The site on the SUKH-3 immunity protein of a Streptomyces toxin-antitoxin system posed a mixed chemical problem. Aromatic side chains lay among charged ones and beside the edge of a β-strand, so a binder had to cover nonpolar surface while compensating polar groups for the water they lost. Variants of a 90-residue minibinder were compared at this site. All structures and effects on binding were computed, and none has been tested experimentally.

Target sequence: MLRVGFVREFFKGPVDLPGIDELTRSDSGEWQGIAAVAVAYLAGSPVVAEFTETDKCLLGCGENLVGCSSLFTDGAWVWRRDLAHYVGHHGVVLPAEFVERMRGFDWKSPVEAVDASLARLALQTAWQVA

Starting binder sequence: SNRLEDLLLRAVENALDSDSPRAERITERAAEILAAVLRELMEEYPVLIFDLQRSYEDGDPDDEESLRLVVVIKDGDGNPLREFVFTDDQ

Here is the predicted structure of the unmutated complex.
Amino acid sequence: MLRVGFVREFFKGPVDLPGIDELTRSDSGEWQGIAAVAVAYLAGSPVVAEFTETDKCLLGCGENLVGCSSLFTDGAWVWRRDLAHYVGHHGVVLPAEFVERMRGFDWKSPVEAVDASLARLALQTAWQVA
Amino acid sequence: SNRLEDLLLRAVENALDSDSPRAERITERAAEILAAVLRELMEEYPVLIFDLQRSYEDGDPDDEESLRLVVVIKDGDGNPLREFVFTDDQ
């Protein structure tokens, strides 16, 4: 399983992750054509952990991101609730392998429910950085 | 480095929304304890809900000395599993 949308701003210690601003450097206009369907896939996938806290957008747009730390999965990737905001509002680029996967499922998550084994793998992937 | 504790630090910091020394002490303790509890609970529960709320013992949101973090961990149906009140008291 792979994680996506984890940026160094979320961590206190040293971490080999991009900053949020580095993810907005797409030179491709194709993201504008798929952003809405990607957001629907991200938000429509099953949850594995919910958190109630709110954070402000890291890019300073003034939005309050409710439940920002909540975790979602499609069985192969894990991401935070706030990723959909960054994709849809700020043009954050997703990995090509993840986009290809979403496209292959016609922008509809292939997983409707999560068992304990899949949930544990998703949580371990999201929270354990090598 | 314990990356789970780092991510829980961020969530608790957002819930407390305070940079005071008291808030920092609450944050560090809460993140450590919640990480241990999460490692235990994730063995049994496929979905966990972390209800993190700032609270004030005297009800005054300007009184940093009464600041506390209230955490309720629930299963996917919203049933409470664990409850914590974090202060900097010993």

## Round 1: E43D

In the presence of E43D, predicted binding to the target was diminished. In the binder's second helix, E43 had formed a salt bridge with target R120 and a hydrogen bond to it through the backbone. D43 kept the salt bridge and lay against R120 but lost the hydrogen bond. Charge pairing was evidently not enough, and aspartate's poor fit to helices may have contributed. The starting design remained the running best.

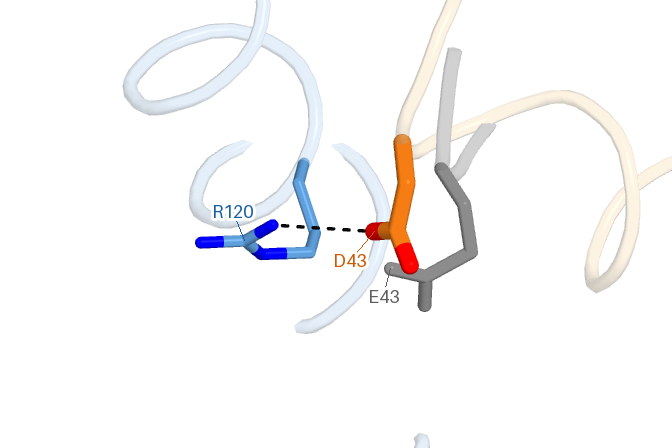
E43D beside target R120, with the old side chain in gray, the new one in orange and target residues in blue. Here and below, any dashes link polar atoms that lie close in one sampled model; some don't hold up in repeat predictions, and the text doesn't count them.

## Round 2: R3W

For R3W, computed binding to the target was much lower. Binder R3, in the loop before the first helix, had rested against target F11, V15 and Q128. Tryptophan met target L123 and Q124 instead, which suggested that the bulky indole could not occupy the space used by the flexible arginine. The substitution was dropped.

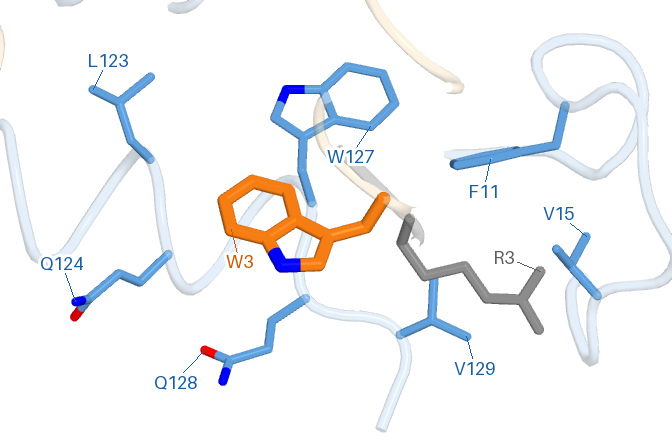
R3W with target F11, V15, L123, Q124 and Q128.

## Round 3: F50Y

All told, the F50Y variant was predicted to bind the target more weakly. Binder F50, in the first strand, paired its backbone with target E50 and T52 and packed against target F51. Tyrosine preserved these contacts and added a backbone hydrogen bond to T52, so the contacts did not explain the decline. A cost of desolvating the hydroxyl was one possibility. F50 was retained.

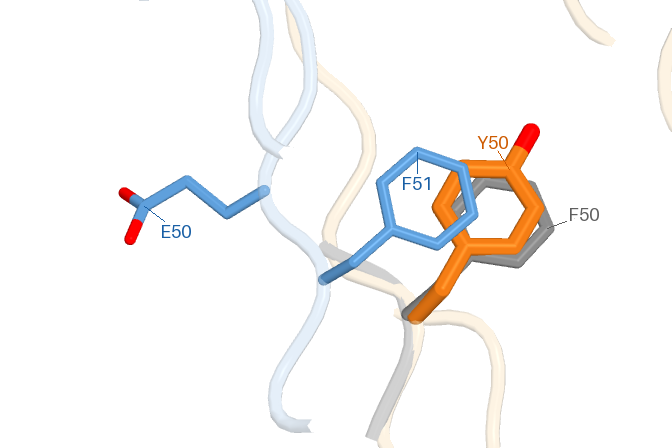
F50Y with target E50 and F51.

## Round 4: A15N

Under A15N, the modeled affinity of this binder moved downward. A15, in the first helix, had only grazed target E53, and asparagine found no stable partner, although binder N14 gained a hydrogen bond to E53. The cost may have arisen within the binder, since asparagine favors helices less than alanine does. The running best was unchanged.

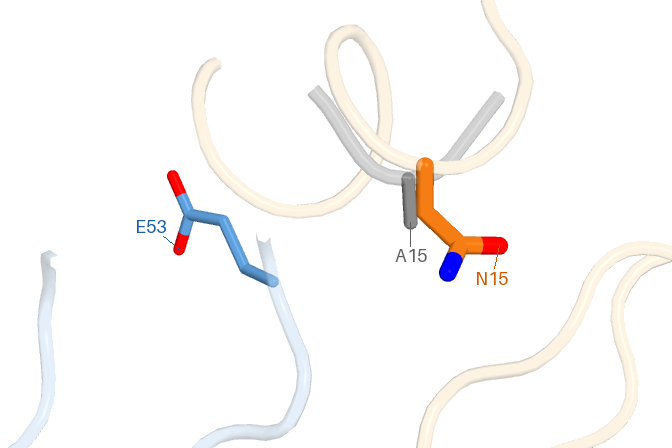
A15N near target E53.

## Round 5: L7M, A11Y and L52H

In silico, L7M, A11Y and L52H together lowered the expected affinity. In the binder's first helix, M7 met target F11 and W127 as leucine had, while Y11 reached target F51 as well as E53. In the strand, H52 added a hydrogen bond to target T52 and packing against T52 and E53. However, binder R3 lost target F11, and binder L8 lost target F51. Crowding was plausible, but no single substitution could be blamed, and none was kept.

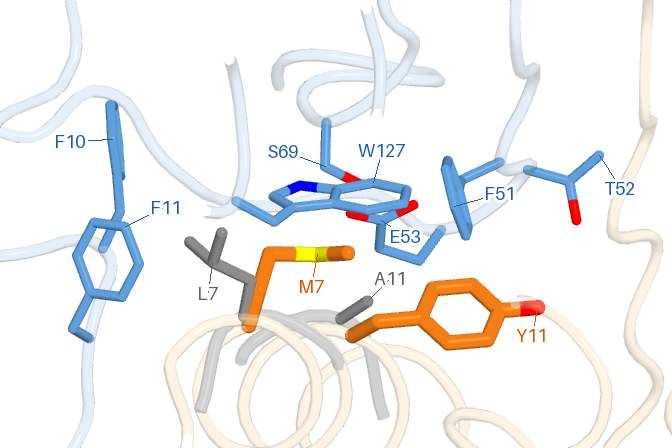
L7M and A11Y with target F11, F51, E53 and W127.

## Round 6: E43F

In the presence of E43F, modeled binding appeared essentially unaffected. Phenylalanine gave up the salt bridge and backbone hydrogen bond to target R120 and lay against that residue instead. Those polar contacts therefore seemed replaceable, which pointed to a problem specific to aspartate in round 1. The running best kept E43.

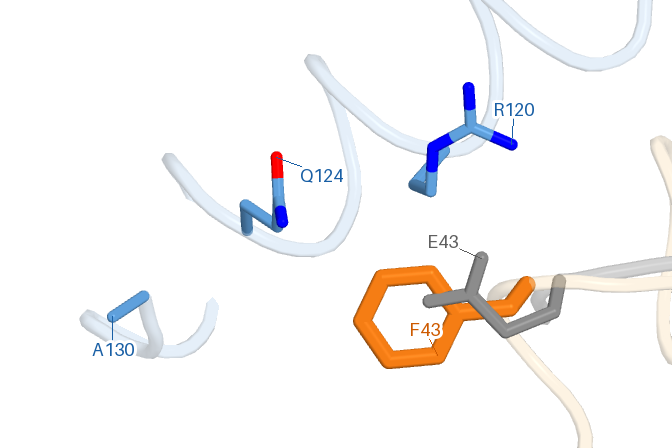
E43F with target R120, Q124 and A130.

## Round 7: L7Y, R10V and M42F

For L7Y, R10V and M42F combined, predicted binding was much higher. Binder Y7 kept leucine's contacts with target F11 and W127 and extended to target S69 and R80, hydrogen bonding to the S69 backbone and to R80. Tyrosine seemed suited to this spot, offering a ring to the aromatic residues and a hydroxyl to the polar groups.

Binder V10 lost arginine's salt bridge with target D55 but covered target F11 and K12 in addition to F10, and binder D6 gained a backbone pairing with K12. In the second helix, F42 contacted target L123 and W127, where methionine had met R120 and L123. This round could not apportion the gain, and all three substitutions entered the running best.

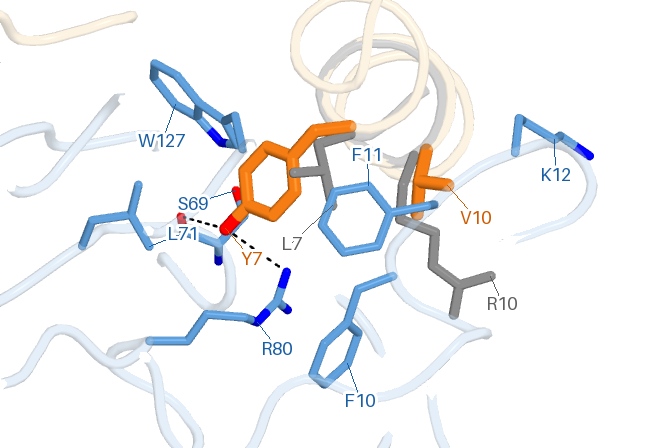
L7Y and R10V with target F10, F11, K12, S69, R80 and W127.

## Round 8: F42M

All told, the F42M variant bound the target more strongly in the model. The restored methionine left target W127 and lay along target R120, L123 and Q124, perhaps because a flexible chain followed that helix better than a rigid ring. Binder S1 also gained backbone hydrogen bonds to target Q128 and V129, and binder R3 bonded to the backbone of target K12. This variant became the running best, and it implied that the previous gain had come from L7Y, R10V or both.

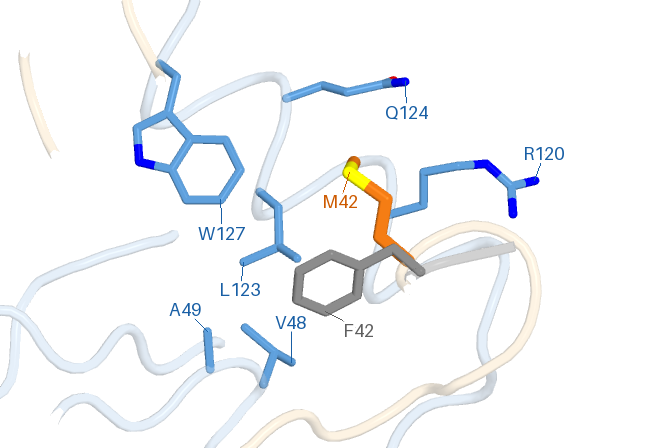
F42M with target R120, L123, Q124 and W127.

## Round 9: L4G, A11S and I49R

Under L4G, A11S and I49R, computed affinity moved sharply downward. L4, in the binder's first helix, had packed against target W127, which glycine scarcely reached. Binder S11 gained hydrogen bonds to target E53 and S69, and R49 lay against target E50 as isoleucine had. Lost nonpolar cover and a looser helix made G4 a likely cause, although it was not tested alone. The set was rejected.

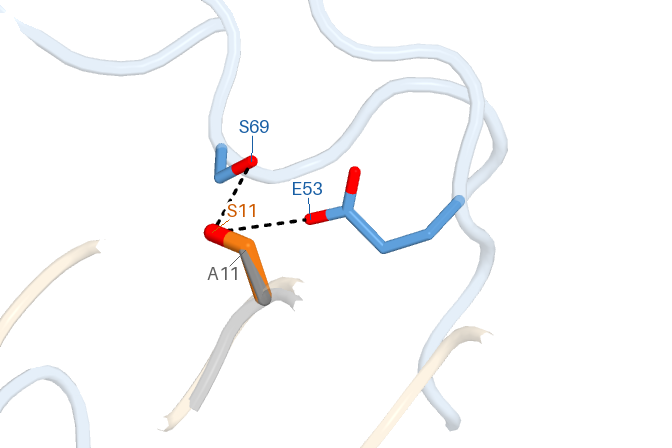
A11S with target E53 and S69.

## Round 10: Y7M, N14Q and E44D

In silico, Y7M, N14Q and E44D greatly lowered the predicted affinity. Beforehand, binder Y7 had hydrogen bonded to target S69 and R80, N14 had bonded to target D55, and E44 had only brushed target A116. The variant could not be placed reliably on the target, so its contacts were unknown. Methionine lacks tyrosine's ring and hydroxyl, but its share of the loss was uncertain. The running best stood.

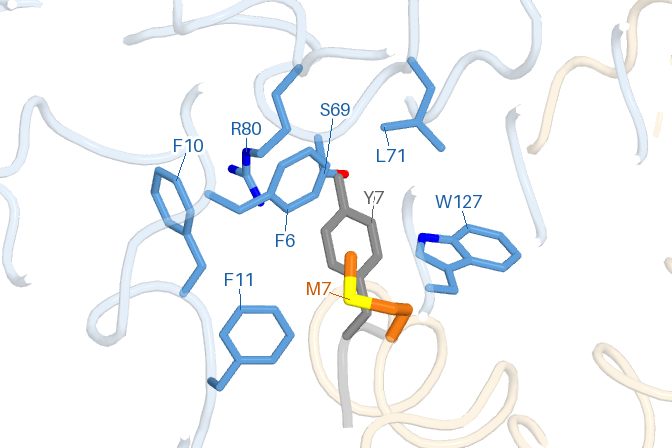
Y7M with target F11, S69, L71, R80 and W127.

## Round 11: E43A, P46E and F50I

In the presence of E43A, P46E and F50I, predicted binding was about the same. Binder A43 gave up nearly all contact with target R120, while E46, in a loop, stayed against target D115 and A116. Binder I50 preserved the backbone pairing with target E50 and T52 and the packing against F51. Unless opposing effects canceled, neither the salt bridge at position 43 nor the ring at position 50 was essential. Nothing was carried forward.

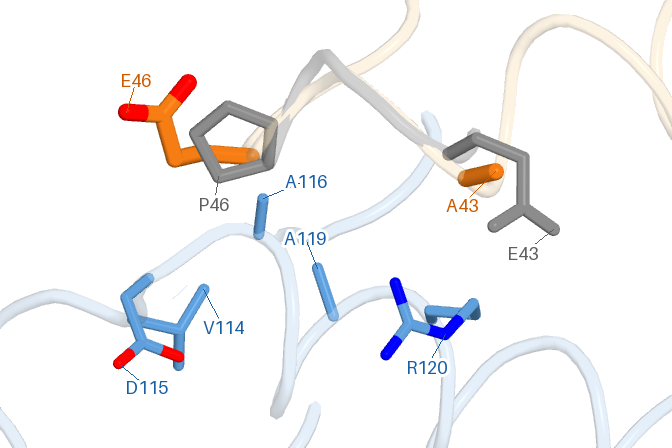
P46E and E43A with target D115, A116 and R120.

## Round 12: N2H, L8W and N14H

For N2H, L8W and N14H, modeled binding was far lower. Binder H2 lost asparagine's marginal contact with target W127 and Q128, and W8 met target F51 as leucine had. Binder H14 still hydrogen bonded to target D55 but no longer lay against E53. Binder S1 also lost its bonds to target Q128 and V129, and binder R3 left target F11. Larger side chains may have displaced the first helix, but their effects were not separated. All three were discarded.

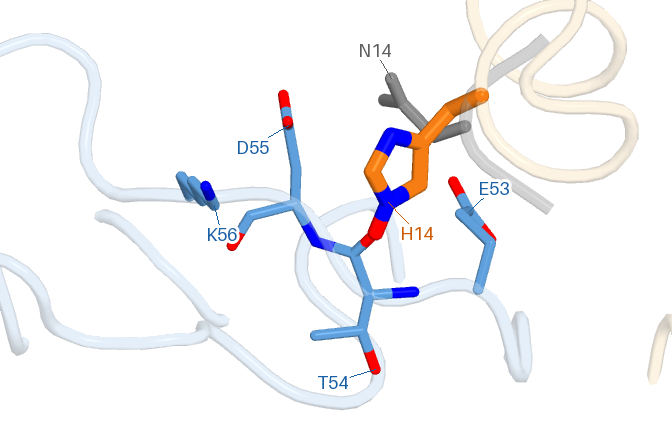
N14H with target E53, T54, D55 and K56.

## Round 13: R3Y, N14E and A15Y

All told, the variant with R3Y, N14E and A15Y was predicted to bind much more weakly. Binder Y3 stayed against target F11 and V15 but lacked arginine's hydrogen bonds to the backbone of target K12 and P14. Binder E14 replaced a hydrogen bond to target D55 with a close approach of like charges, while Y15 settled against target E53. Repulsion between the carboxylates was a plausible contributor, though not an isolated one. The running best was retained.

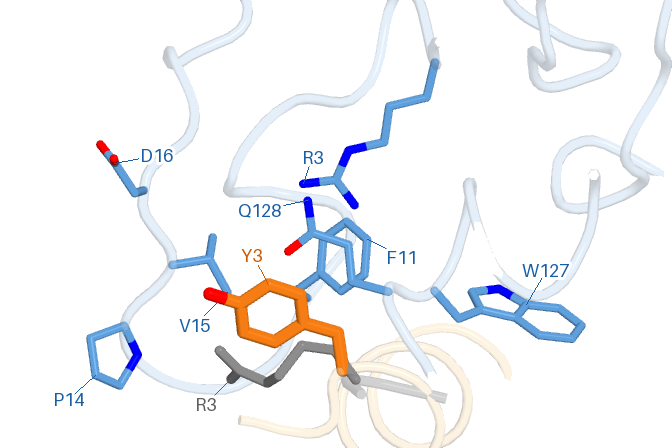
Binder R3Y with target F11, P14, V15, W127 and Q128.

## Round 14: R3M, V10R and F50I

Under R3M, V10R and F50I, the expected affinity hardly moved. Binder M3 still covered target F11 and V15, without arginine's hydrogen bonds. Binder R10 kept target F10, gave up F11 and K12, and bonded to the backbone of target E9, while I50 maintained the strand pairing. The tolerated return of R10 suggested that L7Y had supplied most of the gain in round 7, although compensation remained possible. The variant was not adopted.

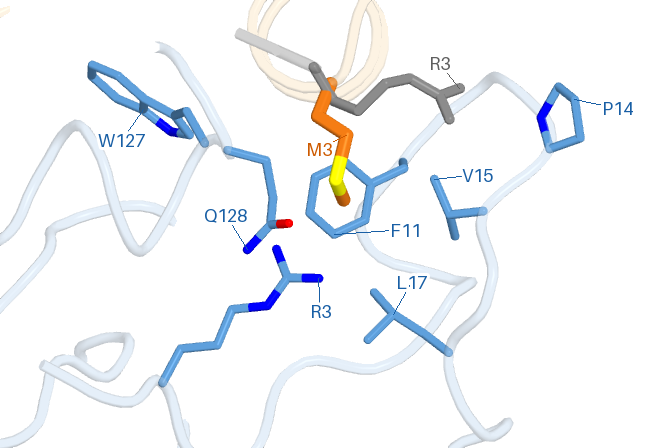
Binder R3M with target R3, F11, V15, W127 and Q128.

## Round 15: Y7G

In silico, Y7G caused a large drop in expected affinity. Binder Y7 had contacted target F11, S69, L71, R80 and W127, whereas glycine made only a glancing contact with W127 and lost the hydrogen bonds to S69 and R80. This single substitution showed the importance of position 7, probably through both the vacated space and glycine's weakening of the helix. Y7 was kept.

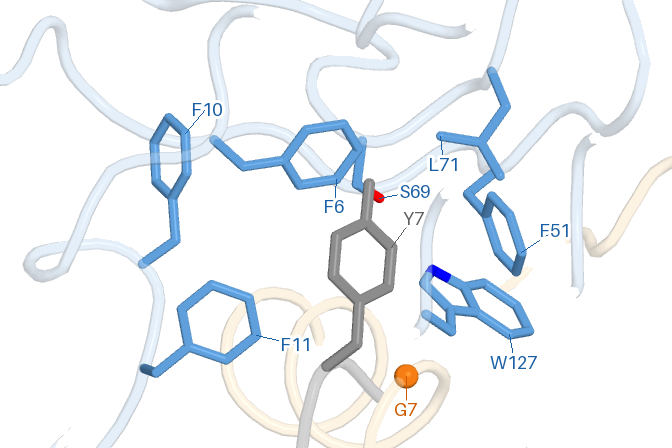
Y7G with target F11, F51, S69, L71 and W127.

## Round 16: N14Y

In the presence of N14Y, computed binding was diminished. Tyrosine kept a hydrogen bond to target D55 but, like histidine and glutamate before it, lost the packing against target E53. The compact amide of asparagine seemed better able to engage both residues. The hydrogen bonds from binder S1 to target Q128 and V129 also disappeared, but that had happened without a net penalty in rounds 11 and 14. N14 was retained.

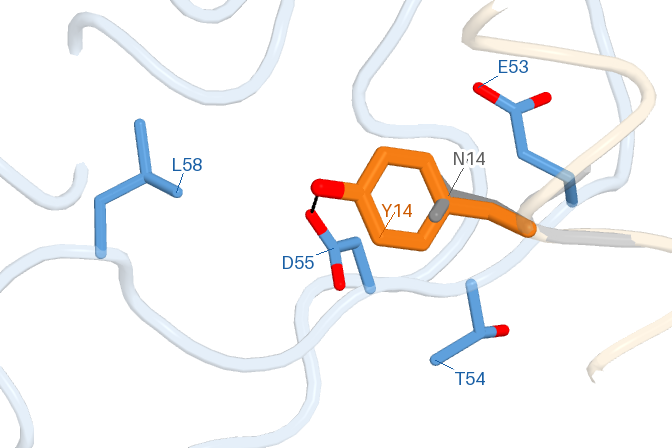
N14Y with target E53, T54, D55 and L58.

## The overall best design

The design from round 8 ranked highest. It differed from the start by L7Y and R10V, had a confidently modeled interface, and was predicted to bind far better.

Final binder sequence: SNRLEDYLLVAVENALDSDSPRAERITERAAEILAAVLRELMEEYPVLIFDLQRSYEDGDPDDEESLRLVVVIKDGDGNPLREFVFTDDQ

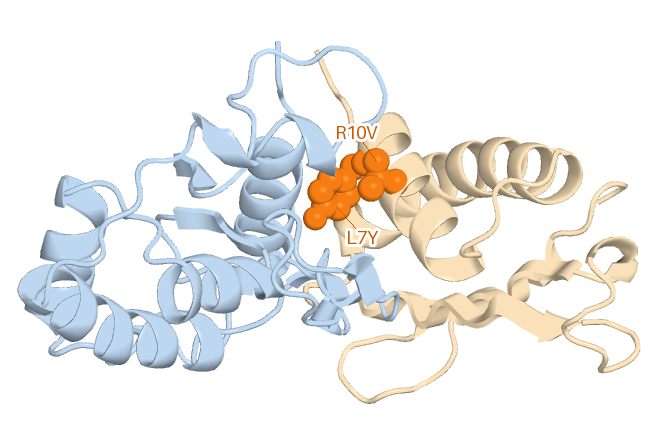
The final complex, with the target in pale blue, the binder in pale orange and the side chains changed by L7Y and R10V as orange spheres.

Above all, the predictions favored tyrosine at binder position 7, packed against target F11 and W127 and hydrogen bonded to target S69 and R80. They also favored a small, neutral amide at position 14, beside target E53 and D55, and methionine over phenylalanine at position 42. Position 3 suited a long, flexible side chain against target F11 and V15. The best design also retained leucines at positions 4 and 8, against target W127 and F51, although neither was tested alone. Its first strand paired with target V48, E50 and T52, with a nonpolar side chain preferred at position 50. Positions 10 and 43 appeared more permissive.

The predictions disfavored tryptophan at binder position 3, glycine at 7, tyrosine at 14 or 50, and the weak helix formers asparagine at 15 and aspartate at 43. Less certainly, because the evidence came from combined substitutions, they argued against glycine at position 4, bulky rings at 8 or 11, and a negative charge facing target D55.